Designing a minibinder for an MmcB-related DNA repair protein

The target, an MmcB-related protein from Alphaproteobacteria: MSLVSDITALAPGQLLARGVARHLAALGMVTVEELVPTRGLRVDVMALGPKGEIWVVECKSSRADYMTDSKWQGYLEWCDRFFWAVDADFPTDLLPECTGLIIADAYDAEVIRMAPEDKLPAARRKVMVQKFATHAARRLQALRDPAAFAGLG

The starting binder, a helical protein of 93 residues: GLTEEEYEEKAKKLLELKKKYKENPDKKLLLEILKVSGEIHIFFGPNLPEEQIRKSLKLWVEFYAKRYGGKPEEIKDEDLEEVFKEVKKVANQ

The site combines a helical patch of the target (R22, A26, L27) with strand residues (W55, I103, D105, and D108 through R113) and loop residues (G28, Y107, M114). It offers both hydrophobic and charged side chains. Below, target residues are always marked as such, and all others belong to the binder.

Every structure and outcome here is a computed prediction, not an experimental observation. Each mutant is made from, and compared with, the best design so far, called the baseline. The first baseline is the starting binder, which the model cannot place on the target with confidence.

1. Problem: What follows from L14->I in helix 1 together with W60->K in helix 3? Solution: The mutant is far superior by the score, and both changes carry forward. Where there was no reliable pose, I14 now rests against target E110, and K60 forms a salt bridge with target D108. Lysine plausibly suits this acidic stretch better than a bulky, neutral tryptophan, but the two changes arrive together and neither can claim the gain alone.

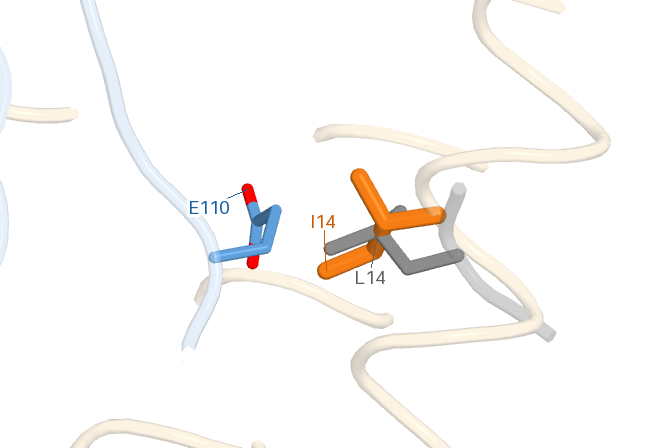
L14->I beside target E110, with the old side chain in gray, the new one in orange and target residues in blue. Each close-up shows one of several predicted models, with close polar atoms joined by dashes; the discussion ignores those that don't recur across predictions.

2. Problem: How does the single change H41->Q in helix 2 fare? Solution: By the model, this mutant is more likely to bind, and it becomes the baseline. H41 only lay against target A26, whereas Q41 keeps that contact and adds a hydrogen bond to the same residue's backbone. The flexible amide probably reaches a partner that the ring does not. Elsewhere, E8 gains contact with target I112, while Y7 loses target H23 and L27, and F43 loses target W55.

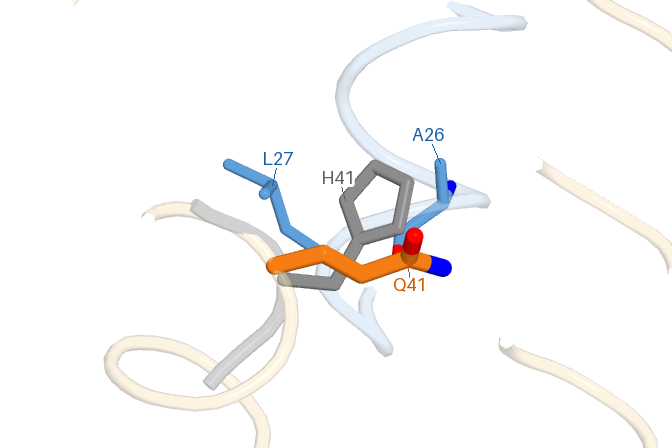
H41->Q with target A26 and L27.

3. Problem: What if Y7->L, Q41->F and R67->K are made together, one in each of the first three helices? Solution: The result is far inferior by the score, and the baseline stays. No dependable pose remains. In the baseline, Y7 lies against target V111 and M114, Q41 bonds to the backbone of target A26, and R67 pairs with target D105 while touching target Y107. Phenylalanine's side chain cannot make that hydrogen bond, and leucine and lysine lack the broad, flat groups they replace, so any of the three could contribute.

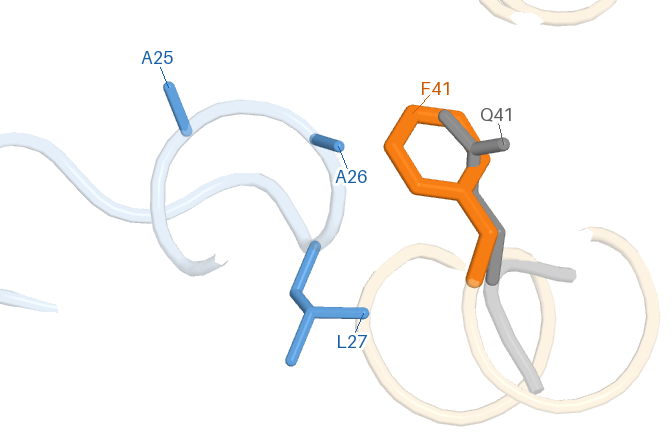
Q41->F laid onto the baseline's pose, with target A25, A26 and L27.

4. Problem: Where do E4->R and Y7->L in helix 1, with Q41->H, lead? Solution: The model makes this mutant much less likely to bind, so it is dropped. Its placement is uncertain. E4 had formed a salt bridge with target R81 and touched target M114, and arginine would bring like charges together. Histidine at position 41 allowed a pose in mutant 1, which casts more suspicion on the helix 1 changes.

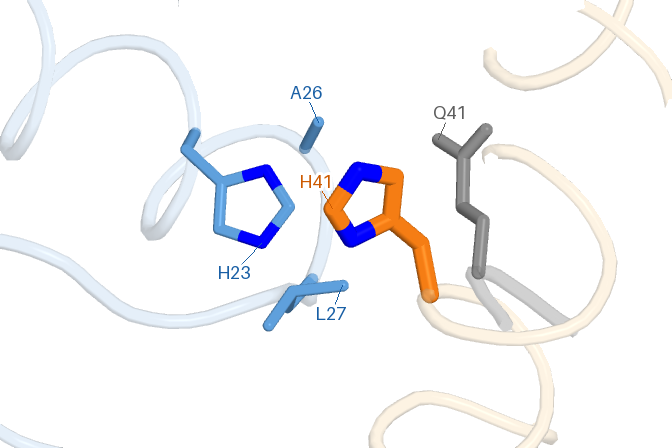
Q41->H overlaid on the baseline's pose, near target H23, A26 and L27.

5. Problem: What about E4->L and Y7->L with F63->K in helix 3? Solution: By the score this is far inferior, and nothing is kept. L4 still touches target M114 but cannot pair with target R81. L7 loses the tyrosine's hold on target V111 and M114, and K63 only grazes target R22, where F63 had packed. The salt bridge to target D108 passes from K60 to K18. Mutants 3 to 5 share Y7->L, suggesting that the ring matters, though none isolates it.

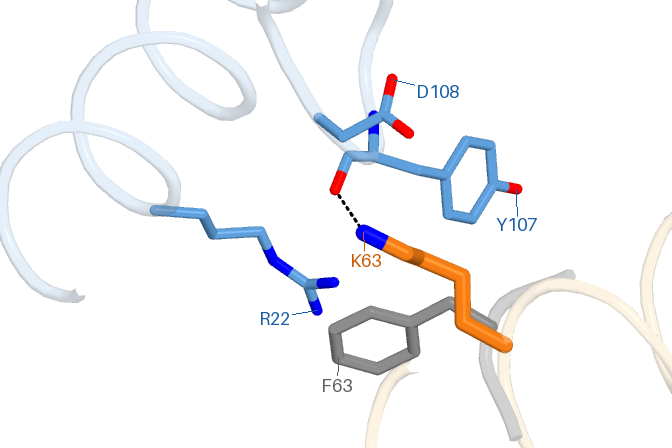
F63->K with target R22, Y107 and D108.

6. Problem: What does E39->Q in helix 2 do on its own? Solution: Binding becomes much less likely, by the model, and the baseline stands. E39 has no lasting contact with the target, yet with its charge removed the binder has no reliable pose. The contacts do not explain this.

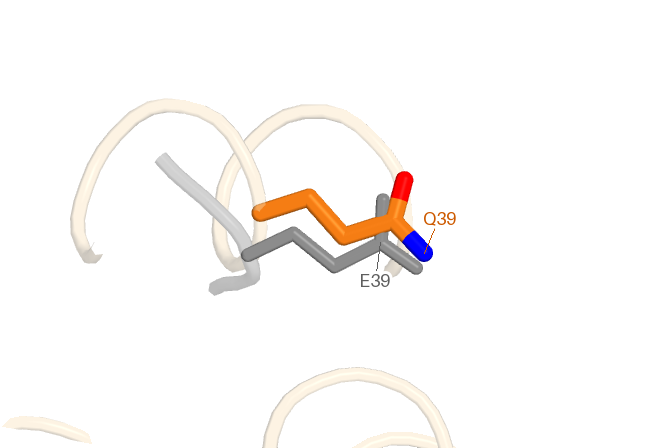
E39->Q, with no target residue near enough to draw.

7. Problem: And if E39->Q is joined by E50->D in helix 3? Solution: This pair is also far inferior by the score and is set aside. Neither glutamate steadily touches the target, so the loss of a trustworthy pose again goes unexplained.

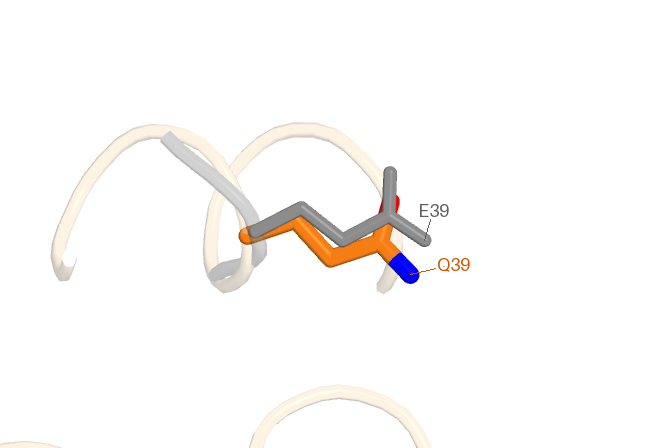
E39->Q in the double mutant, with no target residue within drawing range.

8. Problem: How do A11->E and K12->S in helix 1 work out with S56->Y in helix 3? Solution: The mutant is much less likely to bind, by the model, and is discarded. It cannot be placed with confidence. A11 and K12 had both leaned on target I112, while S56 just brushed target A26. A charged glutamate may fit badly where a methyl group met isoleucine, although the shorter serine or the bulky tyrosine could also be responsible.

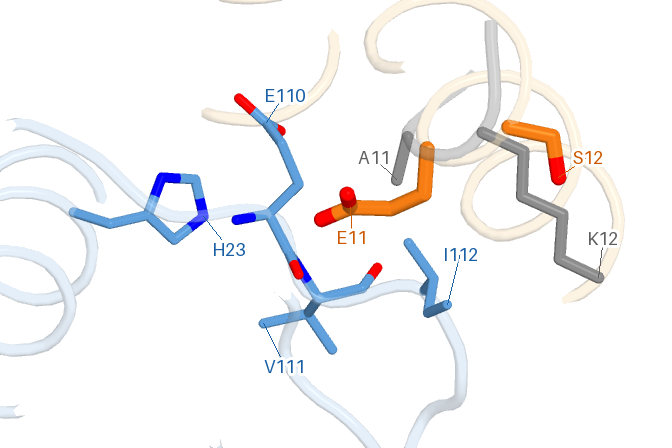
A11->E and K12->S laid onto the baseline's pose, with target H23, E110, V111 and I112.

9. Problem: What comes of L15->I in helix 1, combined with Q41->Y and S56->D? Solution: The score puts it far below the baseline, which is retained. I15 touches target I103 and E110 as leucine did, and D56, like serine, only skims target A26. Y41 lies against target A26 and L27 but lacks glutamine's backbone hydrogen bond, while Y7 regains one to target H23. The missing bond at position 41 is a possible cause, though the other changes cannot be excluded.

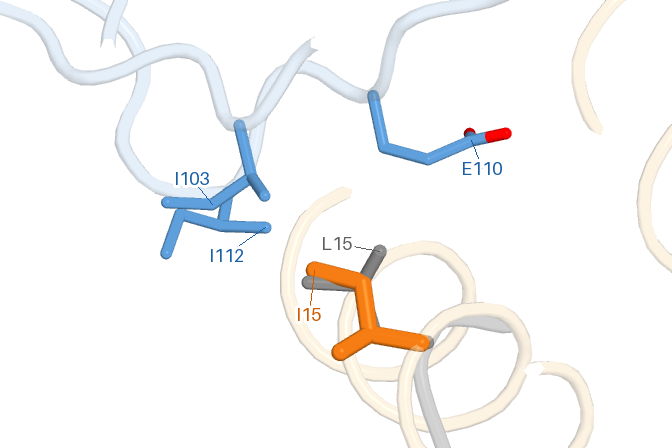
L15->I with target I103, E110 and I112.

10. Problem: Suppose helix 1 takes E8->I and L15->K; what then? Solution: The model finds binding much less likely, and neither change survives. The pose becomes uncertain. E8 had lain along target I112 and R113 and hydrogen-bonded to the backbone of target M114, a bond that isoleucine's side chain cannot make. L15 had covered target I103 and E110. Lysine might suit the glutamate, but probably sits poorly on the hydrophobic isoleucine.

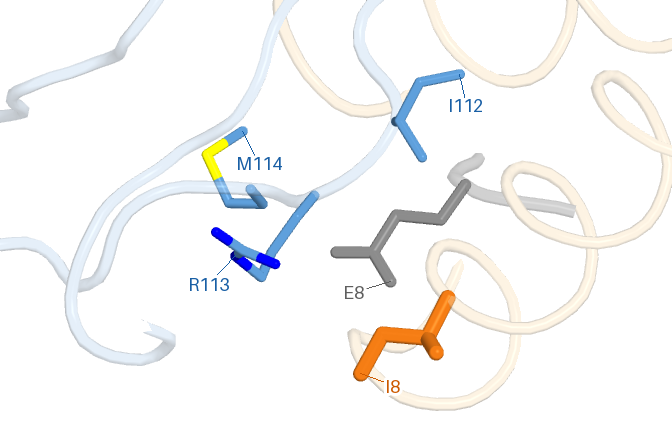
E8->I with target I112, R113 and M114.

11. Problem: What is the effect of E8->R with K60->L? Solution: It is far inferior by the score, leaving the baseline in place. No convincing pose emerges. Leucine cannot keep the salt bridge from K60 to target D108. Arginine replaces the acceptor that bonded to the backbone of target M114, and puts a positive charge near target R113. Either change could account for the fall.

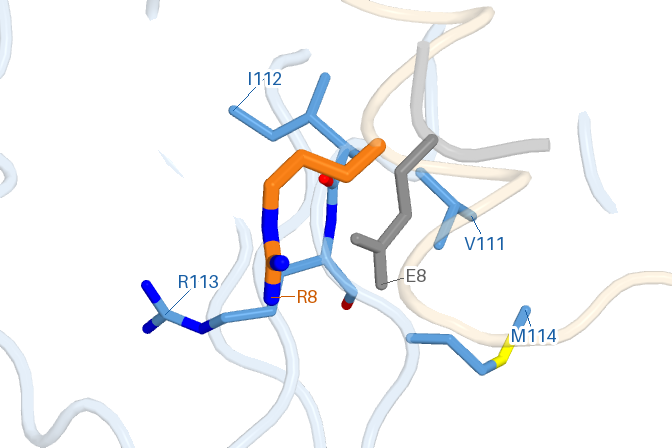
E8->R overlaid on the baseline's pose, with target V111, I112, R113 and M114.

12. Problem: How does the binder respond to E4->L, I33->L in helix 2 and G45->Q in the following loop? Solution: The mutant is superior by the score, and all three changes enter the baseline. L4 gives up the salt bridge to target R81 but stays against target M114. Q45 packs against target L27, which glycine hardly reached, and position 33 still makes no steady contact. Meanwhile Y7 gains a hydrogen bond to the backbone of target V111, and K18 gains salt bridges to target D108 and E110. Y7 loses its packing with target M114, and E8 with target I112 and R113. The new contacts seem to outweigh the losses, but no single change can be credited.

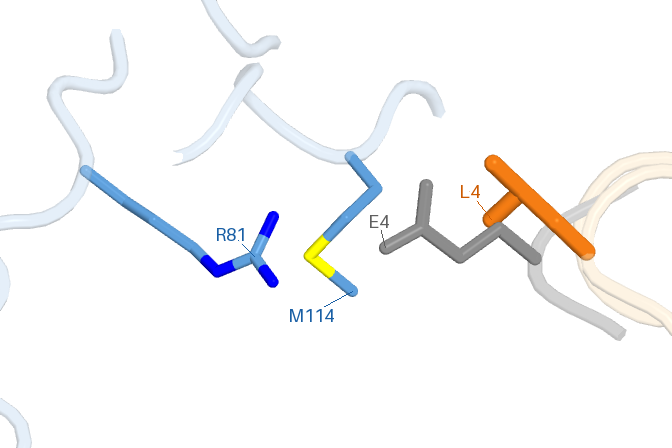
E4->L with target R81 and M114.

13. Problem: What do E39->Q and E50->D do on this baseline? Solution: The score is about level, and the baseline is unchanged. Neither position engages the target before or after. The same pair was very costly in mutant 7, so the predicted effect of a change can depend on the rest of the binder.

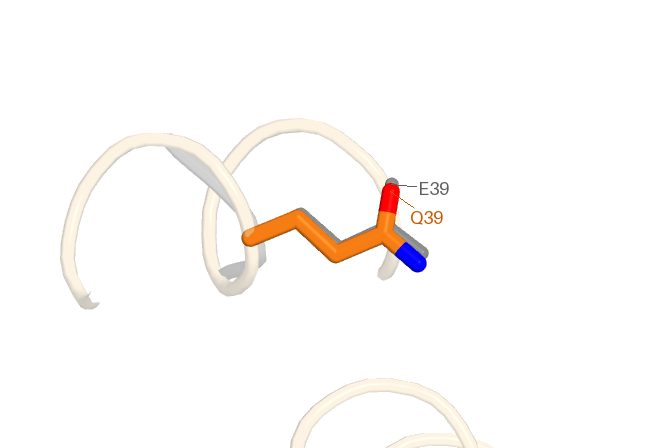
E39->Q, with no target residue close enough to show.

14. Problem: What happens with L34->A and E39->Q in helix 2, plus K88->M in helix 4? Solution: By the model, the mutant is about as likely to bind as the baseline, and it is not adopted. None of these side chains, old or new, holds a steady contact with the target, which fits the even result.

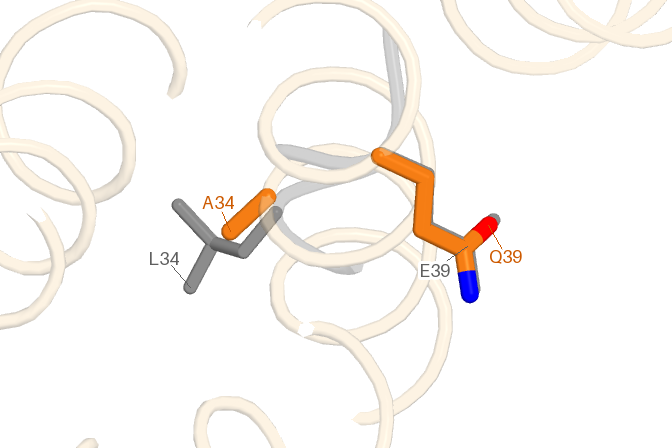
L34->A and E39->Q, with no target residue near enough to appear.

15. Problem: How do L4->M, K12->I and F63->R fare together? Solution: They are far inferior by the score, and the baseline holds. M4 touches target M114 as leucine did, and position 12 only grazes target I112 either way. The clearest difference is that F63 had rested on target D108, whereas R63 finds no stable partner despite its opposite charge. With mutant 5, this suggests that a ring suits position 63 better than a flexible cation, though neither mutant tests that alone.

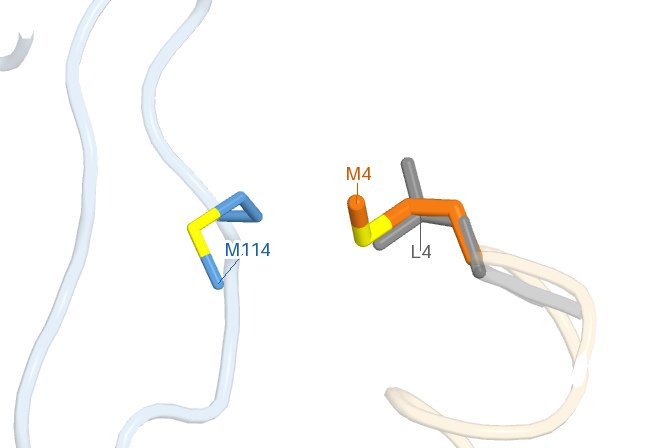
L4->M with target M114.

The best design overall is mutant 12, which carries E4->L, L14->I, I33->L, H41->Q, G45->Q and W60->K. It is far superior to the start by the score, and its interface is predicted with confidence.

Its sequence: GLTLEEYEEKAKKILELKKKYKENPDKKLLLELLKVSGEIQIFFQPNLPEEQIRKSLKLKVEFYAKRYGGKPEEIKDEDLEEVFKEVKKVANQ

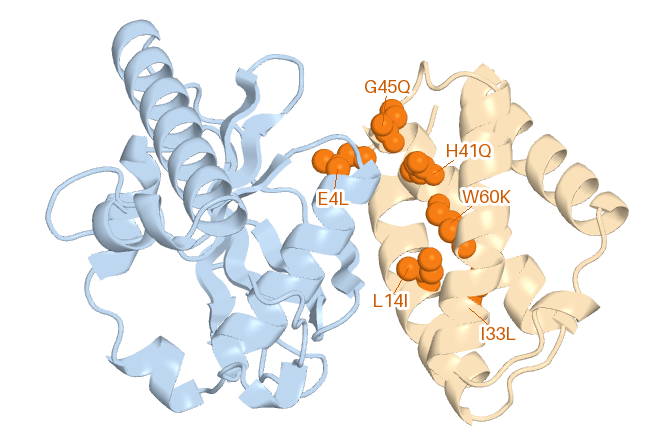
The whole final complex, with the target in pale blue, the binder in pale orange and side chains that differ from the start as orange spheres.

What, then, does this target want? The predictions favor a helix 1 that lies along target E110 to M114. It needs nonpolar side chains: L4 on target M114, a small A11 on target I112, I14 on target E110, and L15 on target I103, E110 and I112. Y7 and E8 add hydrogen bonds to the target's backbone. Nearby, the aromatic F44 covers target L27, W55 and M114, Q45 meets target L27, and F63 rests on target D108.

The target's acids favor positive partners, with K18 reaching target D108 and E110, and R67 reaching target D105. Q41 and K60 arrive with predicted gains and are worth keeping, although neither is among the final design's steady contacts.

The predictions argue against charges at positions 11, 15 and 63, rings at 41, and the loss of Y7 or E8, with the caution that most of this evidence comes from combined changes. Even a position away from the interface, such as 39, needs checking on each new baseline.